A tryptophan on one helix of the target, a RelE/ParE family toxin from a type II toxin-antitoxin system, marked the site occupied by a 125-residue nanobody. No binder described here was made or assayed, and all structures and binding effects were predicted.

Target sequence: MKVIEWLGSSRADVRAFPEYARIEAGWQLELVQRGDDPDDWKPMQIVGAGVREIRVREASGAFRVIYLATLEDRVLVLHAFQKKTQATSKKDLDLAAQRLKRWKAER

Starting nanobody: QVQLQESGGGLVQAGGSLRLSCTTSGFTRSIYVISWFRQAPGEEREFVGAIKFYSISTYYADSVKGRFTISRDNAKNTFYLQMNSLKTEDTAVYYCAANELGRKLSFSESSYAYWGQGTQVTVSS

The predicted pose of the binder on its target:
Amino acid sequence: MKVIEWLGSSRADVRAFPEYARIEAGWQLELVQRGDDPDDWKPMQIVGAGVREIRVREASGAFRVIYLATLEDRVLVLHAFQKKTQATSKKDLDLAAQRLKRWKAER
Amino acid sequence: QVQLQESGGGLVQAGGSLRLSCTTSGFTRSIYVISWFRQAPGEEREFVGAIKFYSISTYYADSVKGRFTISRDNAKNTFYLQMNSLKTEDTAVYYCAANELGRKLSFSESSYAYWGQGTQVTVSS
């Protein structure tokens, strides 16, 4: 079972989701740790190759967890946020990309 | 333990509407997915639709998409199946079922641990 490596504030951001969204996001990340796909996800090639977005719909809004799927030993969580508009904001995409770039440079 | 009880079945004319209810009781925090299945005489039980407990995500069989809607009343621990534009082919016993946390999302009846007793829906021409 893969370990989770949380980049920046991503762990705190997931923990701050409303209760149901937090539980669902945690469950989806556990599936990914087991080597399974999340129930509802899409590729996020604009952030990087192998990057995916877990999609959580909850009564209070739409929530997203951006992660790198291709590591054998870990799940790299790049960013977590609530969507404020129908489109994922440039700010959120840029933050995820910046965290991934920094992580790659530090290895 | 989770208990499920369906209600709202009956006789309805083709083109009509009917709303089924599934009331949940017991230890409901273990529920991951609530689903509706149906079984016509002489046929296997088939998936109708599902709703995730910790989200608003819903899923439907192709045969009912656009006609059936699943919703939830959290205050009453009740899940609804709104059936519109009913056809004679929709005649069946309708069951609600629950899957537990720790399982992957599935629409196969074998993945569901808890079942109601069923409610008859009959659509006449």
């Amino acid at each position: 079972m893969k370990v989770i490596e949380w980049l920046g504030s991503s762990r705190a951001d997931v923990r701050a989701f409303p209760e149901y969204a937090r539980i669902e996001a945690g469950w989806q990340l556990e599936l990914v740790q087991r080597g399974d796909d999340p129930d509802d996800w899409k590729p996020m090639q604009i952030v990087g190759a192998g990057v995916r977005e877990i999609r959580v719909r909850e009564a209070s809004g739409a929530f997203r967890v951006i992660y790198l799927a291709t590591l054998e030993d870990r799940v790299l969580v790049l960013h977590a946020f609530q969507k404020k508009t129908q489109a994922t904001s440039k700010k959120d995409l840029d933050l995820a990309a910046q965290r991934l770039k920094r992580w790659k440079a530090e290895r | 333990q989770v208990q499920l009880q369906e209600s709202g079945g009956g006789l309805v004319q083709a083109g009509g509407s009917l709303r089924l209810s599934c009331t949940t009781s017991g230890f409901t925090r273990s529920i991951y997915v609530i689903s509706w299945f149906r079984q016509a005489p002489g046929e296997e039980r088939e998936f109708v639709g599902a709703i995730k407990f910790y989200s608003i995500s819903t899923y439907y069989a192709d045969s009912v998409k656009g006609r059936f809607t699943i919703s939830r009343d959290n205050a009453k621990n009740t899940f609804y199946l709104q059936m519109n534009s009913l056809k004679t082919e929709d005649t069946a016993v309708y069951y609600c079922a629950a899957n537990e946390l720790g399982r992957k999302l599935s629409f196969s009846e074998s993945s569901y641990a808890y079942w109601g007793q069923g409610t008859q829906v009959t659509v006449s021409s």

Residues were numbered sequentially along each chain, not by an antibody scheme. At the start, binder Y32 in CDR1 lay against that tryptophan, target W27, and hydrogen-bonded to target W27, Q28 and D39. In CDR2, binder I56 paired its backbone with that of target R57 and packed along target R57, E58 and A59. Each step made one edit to the working design, the best binder up to that point.

## Step 1: R29F

The complex bearing R29F in CDR1 was predicted to be looser than the starting one. Binder R29 had made no consistent target contact, yet the variant could not be placed reliably, so the contacts did not explain the loss. The arginine stayed.

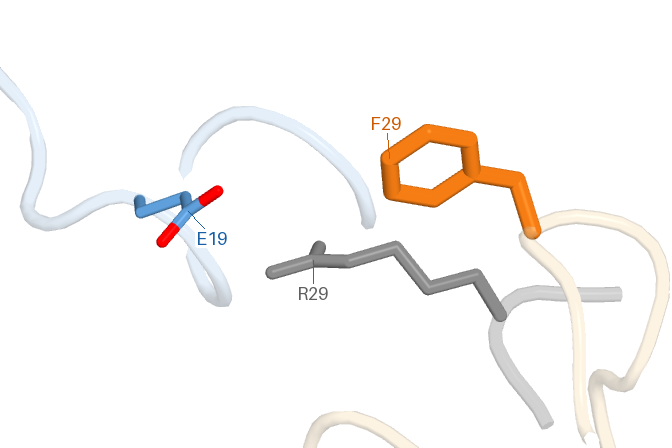
R29F laid onto the earlier pose, with the old side chain in gray, the new one in orange and target E19 in blue. These views use one predicted model apiece and draw its polar contacts as dashes; the text goes by what most predictions agree on, which may be fewer bonds.

## Step 2: K52R

Following K52R in CDR2, the nanobody was predicted to bind far more weakly, and the edit was dropped. Binder K52 had formed salt bridges with target E24 and D39, whereas the variant had no dependable pose. Since the charge was preserved, the bulkier arginine head may have fitted poorly between the two carboxylates.

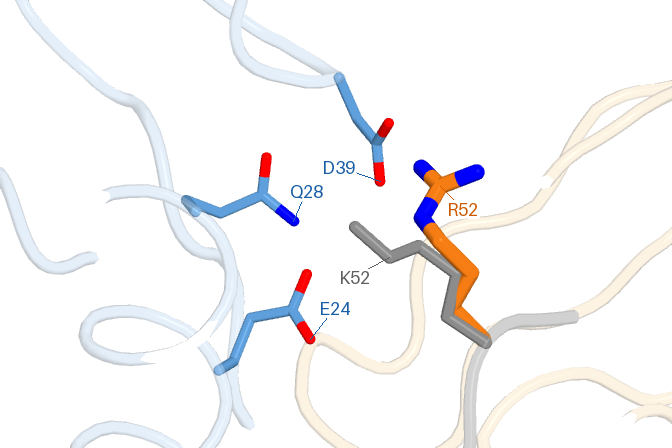
K52R laid onto the earlier pose, with target E24, Q28 and D39.

## Step 3: L101F

L101F in CDR3 seemed to help predicted binding and entered the working design. Binder L101 had lacked a steady partner, but F101 packed against target I23 and W27, suggesting that the ring reached a hydrophobic patch that leucine missed. The backbone of binder G102 gained a hydrogen bond to target R34, while binder Y32 lost its bond to target Q28.

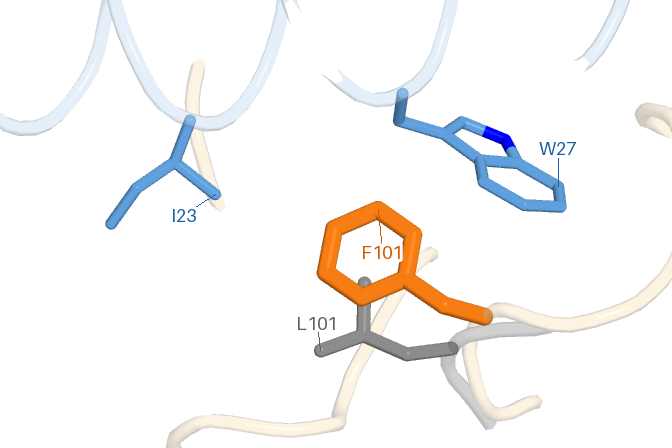
L101F with target I23 and W27.

## Step 4: R103P

Taken on its own, R103P in CDR3 appeared to disfavor modelled binding and was discarded. Binder R103 had grazed target W27 and L31; the variant adopted a different pose, with P103 brushing target R11. Losing the charge or stiffening the loop could have caused the shift.

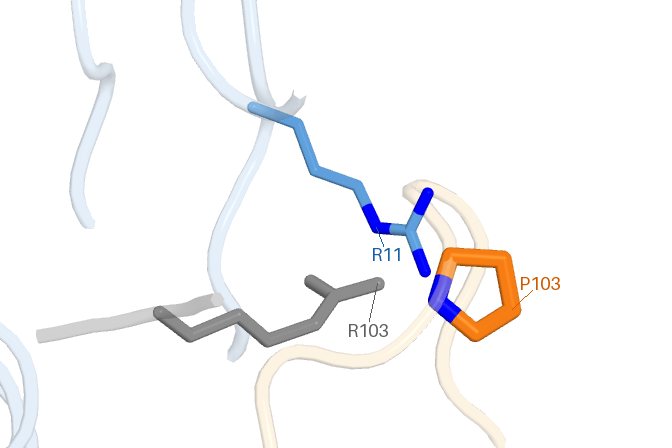
R103P with target R11, the old binder laid onto the new pose.

## Step 5: K104H

Per the model, K104H in CDR3 probably lowered affinity sharply. Binder K104 had only skimmed target L31 and D36, but the histidine variant found no convincing pose. A mostly neutral histidine may have forfeited attraction to the acidic target D36. The lysine was retained.

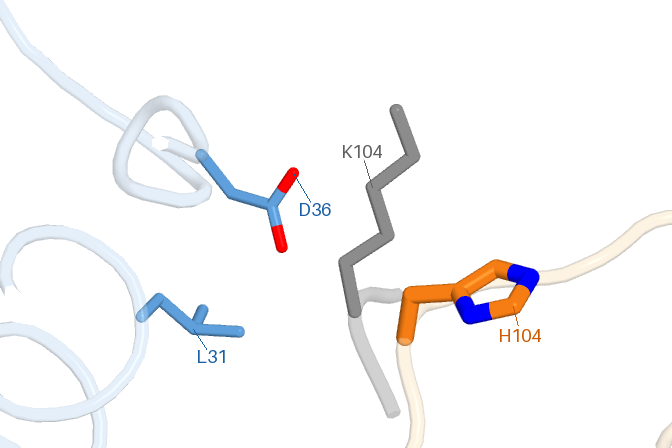
K104H laid onto the earlier pose, with target L31 and D36.

## Step 6: Y54L

Per the model, Y54L in CDR2 probably impaired recognition of the target severely, and it was rejected. Binder Y54 had rested on target Y20 and I23, and with leucine the pose became uncertain. A shorter, branched side chain presumably could not replace the flat ring.

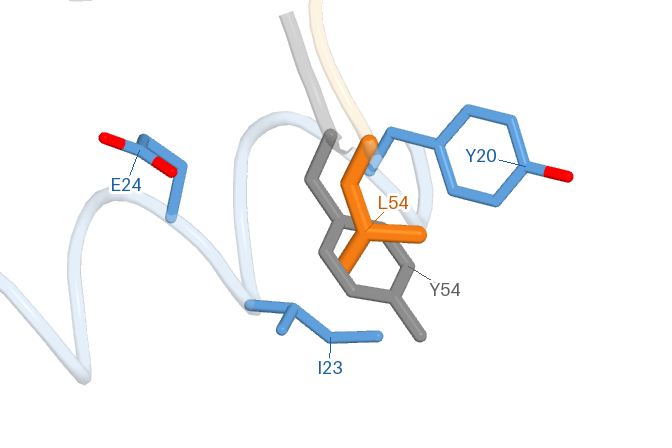
Y54L with target Y20, I23 and E24.

## Step 7: L105F

The modelled complex bearing L105F in CDR3 was likely looser than that of the working design. Binder L105 had packed against target D39, which F105 scarcely reached, although binder K52 gained packing there. The rigid ring seemed a poorer fit, and leucine stayed.

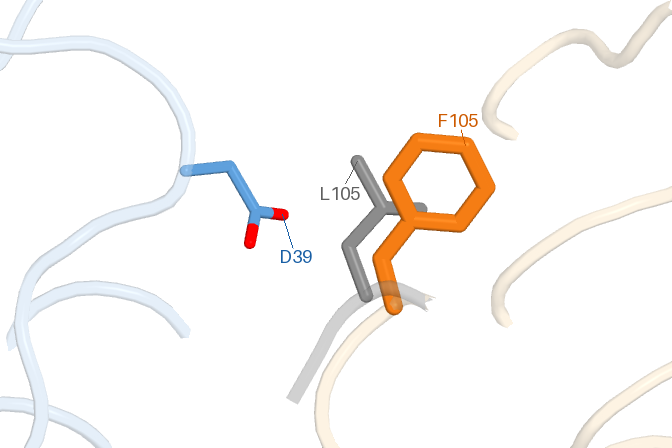
L105F with target D39.

## Step 8: T28I

Following T28I in CDR1, the nanobody was expected to bind about as strongly as before. Neither side chain engaged the target consistently, which probably explained the indifference. The edit was not carried forward.

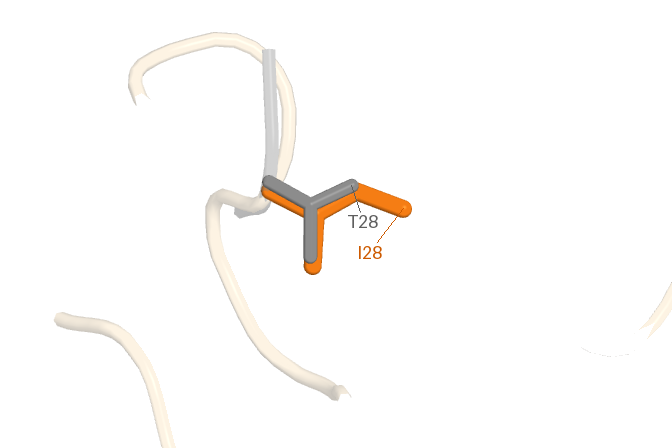
T28I, with no target residue close enough to draw.

## Step 9: R103K

R103K seemed neutral for predicted binding and was not adopted. Binder K103 kept arginine's faint contact with target L31, though not with target W27. Set beside the proline result, this suggested that a flexible, positive side chain sufficed.

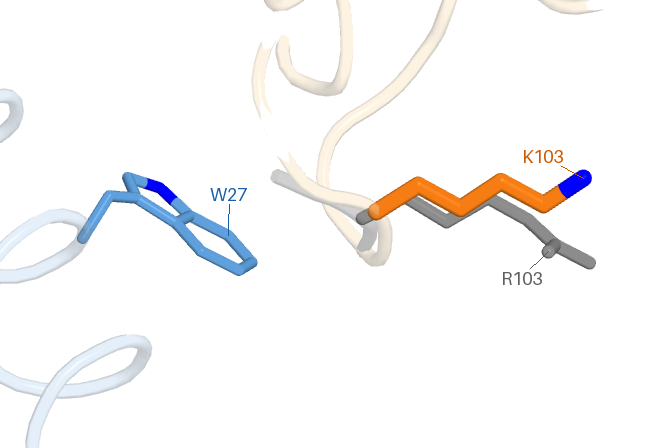
R103K with target W27.

## Step 10: Y54M

By itself, Y54M appeared to disfavor computed binding strongly, so tyrosine remained. Its packing against target Y20 and I23 gave way to an unresolved pose. As with leucine, hydrophobicity without a ring was apparently not enough.

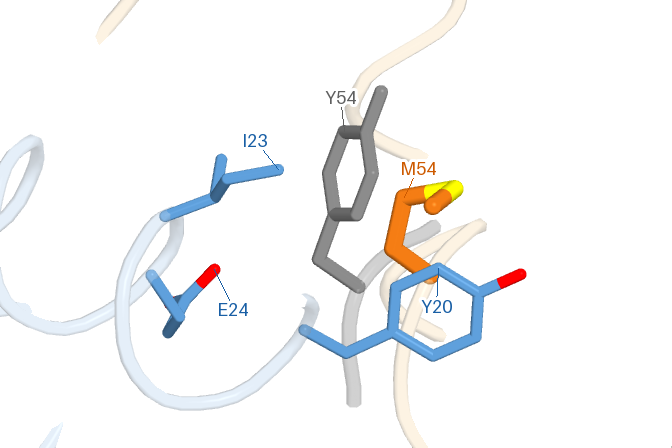
Y54M with target Y20, I23 and E24.

## Step 11: R103L

Per the model, R103L probably caused a large drop in affinity, and it was set aside. Binder R103 had touched target W27 and L31 only lightly, yet the leucine variant could not be positioned with confidence. Only lysine had been tolerated in its place, pointing to charge or polarity more than packing.

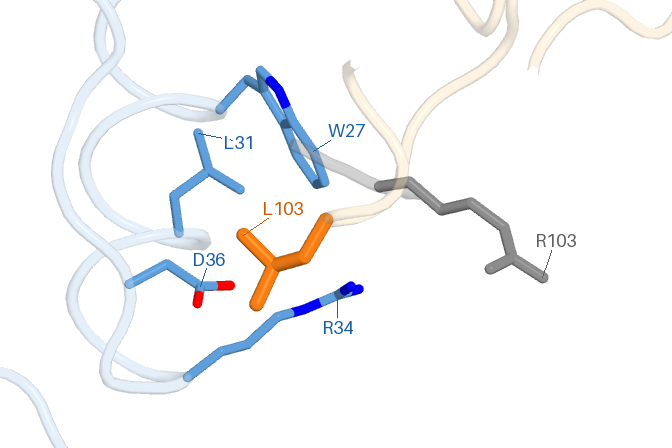
R103L laid onto the earlier pose, with target W27, L31, R34 and D36.

## Step 12: F53P

F53P in CDR2 was predicted to impair recognition greatly and was dropped. Binder F53 had made only a glancing contact with target Y20, but the variant lacked a reliable pose. Proline may have distorted the backbone between two interface residues, binder K52 and Y54.

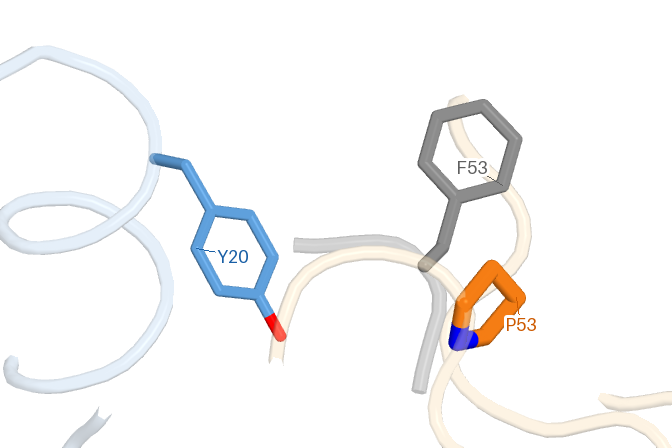
F53P with target Y20.

## Step 13: N99M

The complex bearing N99M in CDR3 was predicted to be tighter, and the edit joined the working design. Neither asparagine nor methionine held a steady contact with the target, so the contacts left this gain unexplained.

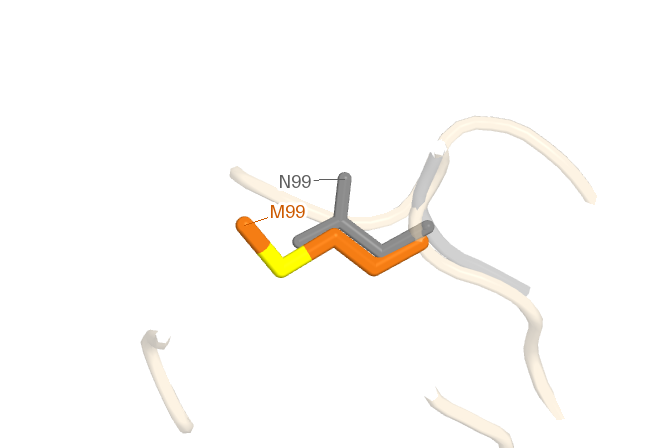
N99M, with no target residue close enough to draw.

## Step 14: Y54W

Following Y54W, predicted binding was about as strong as before, and tyrosine was kept. Binder W54 preserved the packing against target Y20 and I23 and added target E24, supporting a need for an aromatic ring. Elsewhere, binder R29 gained packing against target I23, binder Y32 shifted its packing from target W27 to D39, and binder G102 lost its hydrogen bond to target R34. These changes may have offset one another.

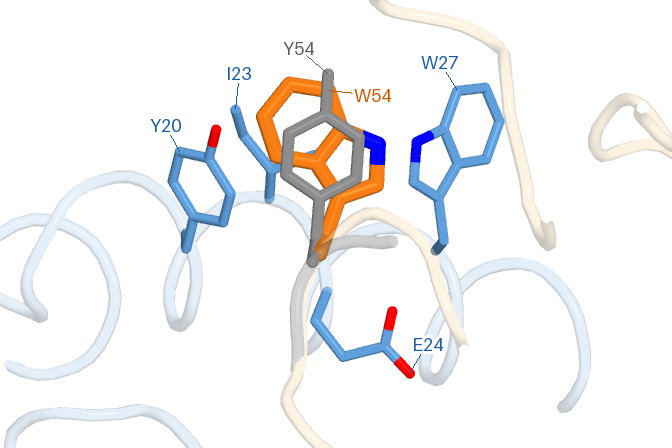
Y54W with target Y20, I23, E24 and W27.

## Step 15: S57D

S57D in CDR2 seemed to help modelled binding and was carried forward. Binder S57 had hardly met target R57, whereas the aspartate formed a salt bridge with it. That attraction apparently outweighed the like charge of nearby target D40.

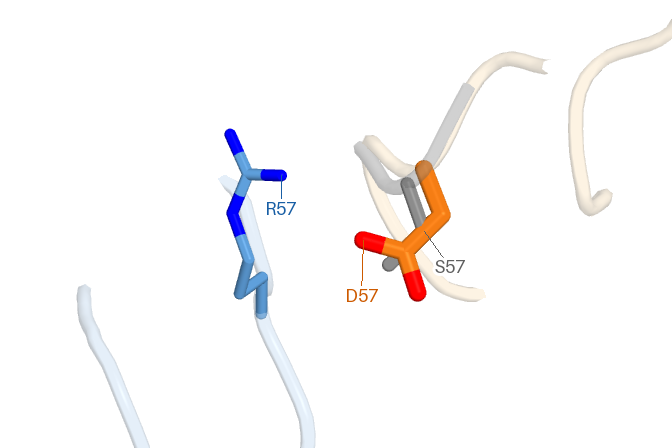
S57D with target R57.

## Step 16: F101I

Taken alone, F101I appeared to disfavor predicted binding. In the working design, binder F101 now lay across target W27, E30 and L31, while I101 packed against only the tryptophan. The broad ring probably covered the helix better than either isoleucine or leucine, and it was retained.

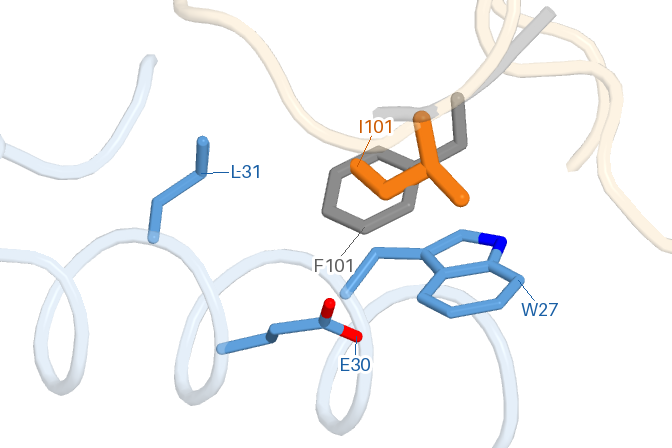
F101I with target W27, E30 and L31.

## Step 17: R29F revisited

Per the model, R29F probably lowered affinity in this background too, and it was again rejected. Binder R29 by now formed a salt bridge with target E19, despite the like charge of target R22, whereas F29 had no stable partner. Losing that bridge may have contributed, but could not explain step 1.

Other contacts also moved. Binder Y32 gained a hydrogen bond to target E24, binder K52 gained packing against target D39, and binder F101 traded target E30 for I23. Binder Y54 lost its packing against target W27, and binder D57 no longer sat close to target D40.

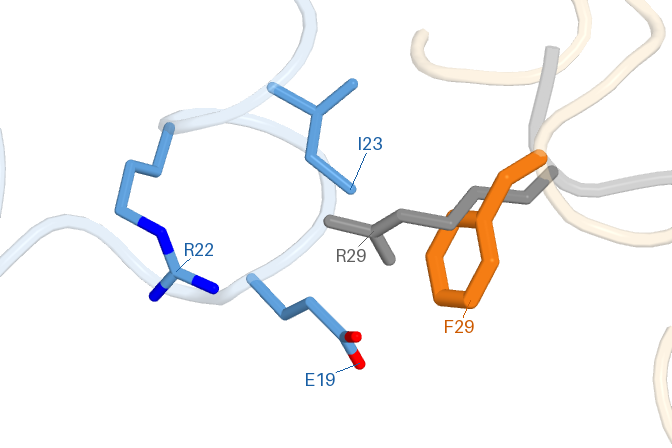
R29F with target E19, R22 and I23.

## Step 18: S55I

The complex bearing S55I in CDR2 was computed to be far looser, so serine stayed. Binder S55 had lightly touched target E24 and R57, and the variant yielded no trustworthy pose. The branched side chain may have been too large for the space between the target's helix and strand.

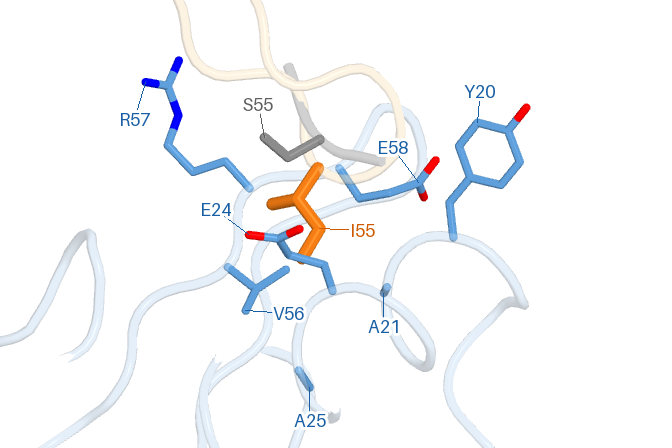
S55I laid onto the earlier pose, with target residues including Y20, E24 and R57.

## Step 19: S55R

Following S55R, the nanobody was predicted to bind much more weakly, and the edit was discarded. Serine's slight contacts with target E24 and R57 again gave way to an uncertain pose. Repulsion from target R57 was possible, but crowding would account for both substitutions.

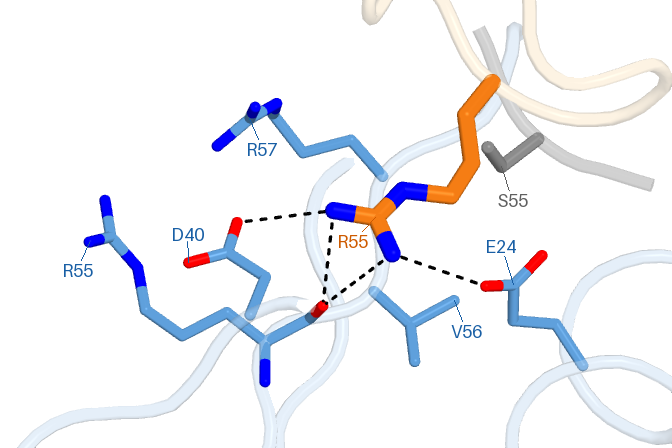
S55R with target residues including E24, D40 and R57.

## The resulting design

The best design carried L101F, N99M and S57D. It had a confidently modelled interface and was predicted to bind far better than the starting nanobody.

Final sequence: QVQLQESGGGLVQAGGSLRLSCTTSGFTRSIYVISWFRQAPGEEREFVGAIKFYSIDTYYADSVKGRFTISRDNAKNTFYLQMNSLKTEDTAVYYCAAMEFGRKLSFSESSYAYWGQGTQVTVSS

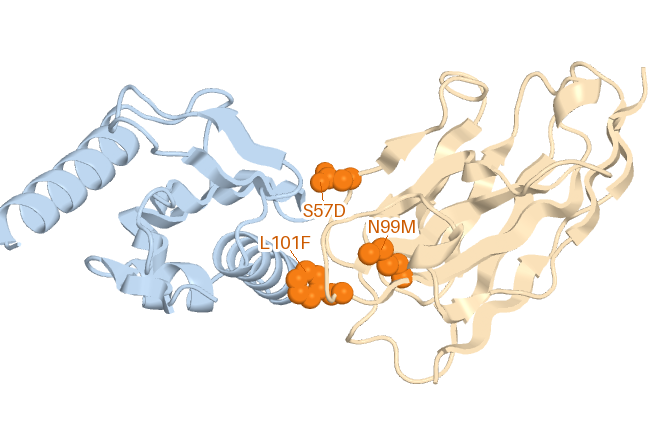
The final complex, with the target in pale blue, the binder in pale orange and the side chains changed from the start as orange spheres.

## What the predictions favored

The predictions favored aromatic binder side chains along the target helix: Y32 against target W27, tyrosine or tryptophan at 54 against target Y20 and I23, and F101 across target W27, E30 and L31. Complementary charges surrounded them, with binder K52 bridging target E24 and D39, binder D57 meeting target R57, and binder R29 meeting target E19. Backbone hydrogen bonds from binder I56 and G102, and the packing of binder L105 against target D39, completed the interface. Where direct contact was slight or absent, the predictions preferred a binder with a small residue at 55, methionine at 99, and positive side chains at 103 and 104.

They disfavored aliphatic residues at binder positions 54, 101 and 103, proline at 53 or 103, bulk at 55, phenylalanine at 29 or 105, histidine at 104, and even the conservative change to arginine at 52.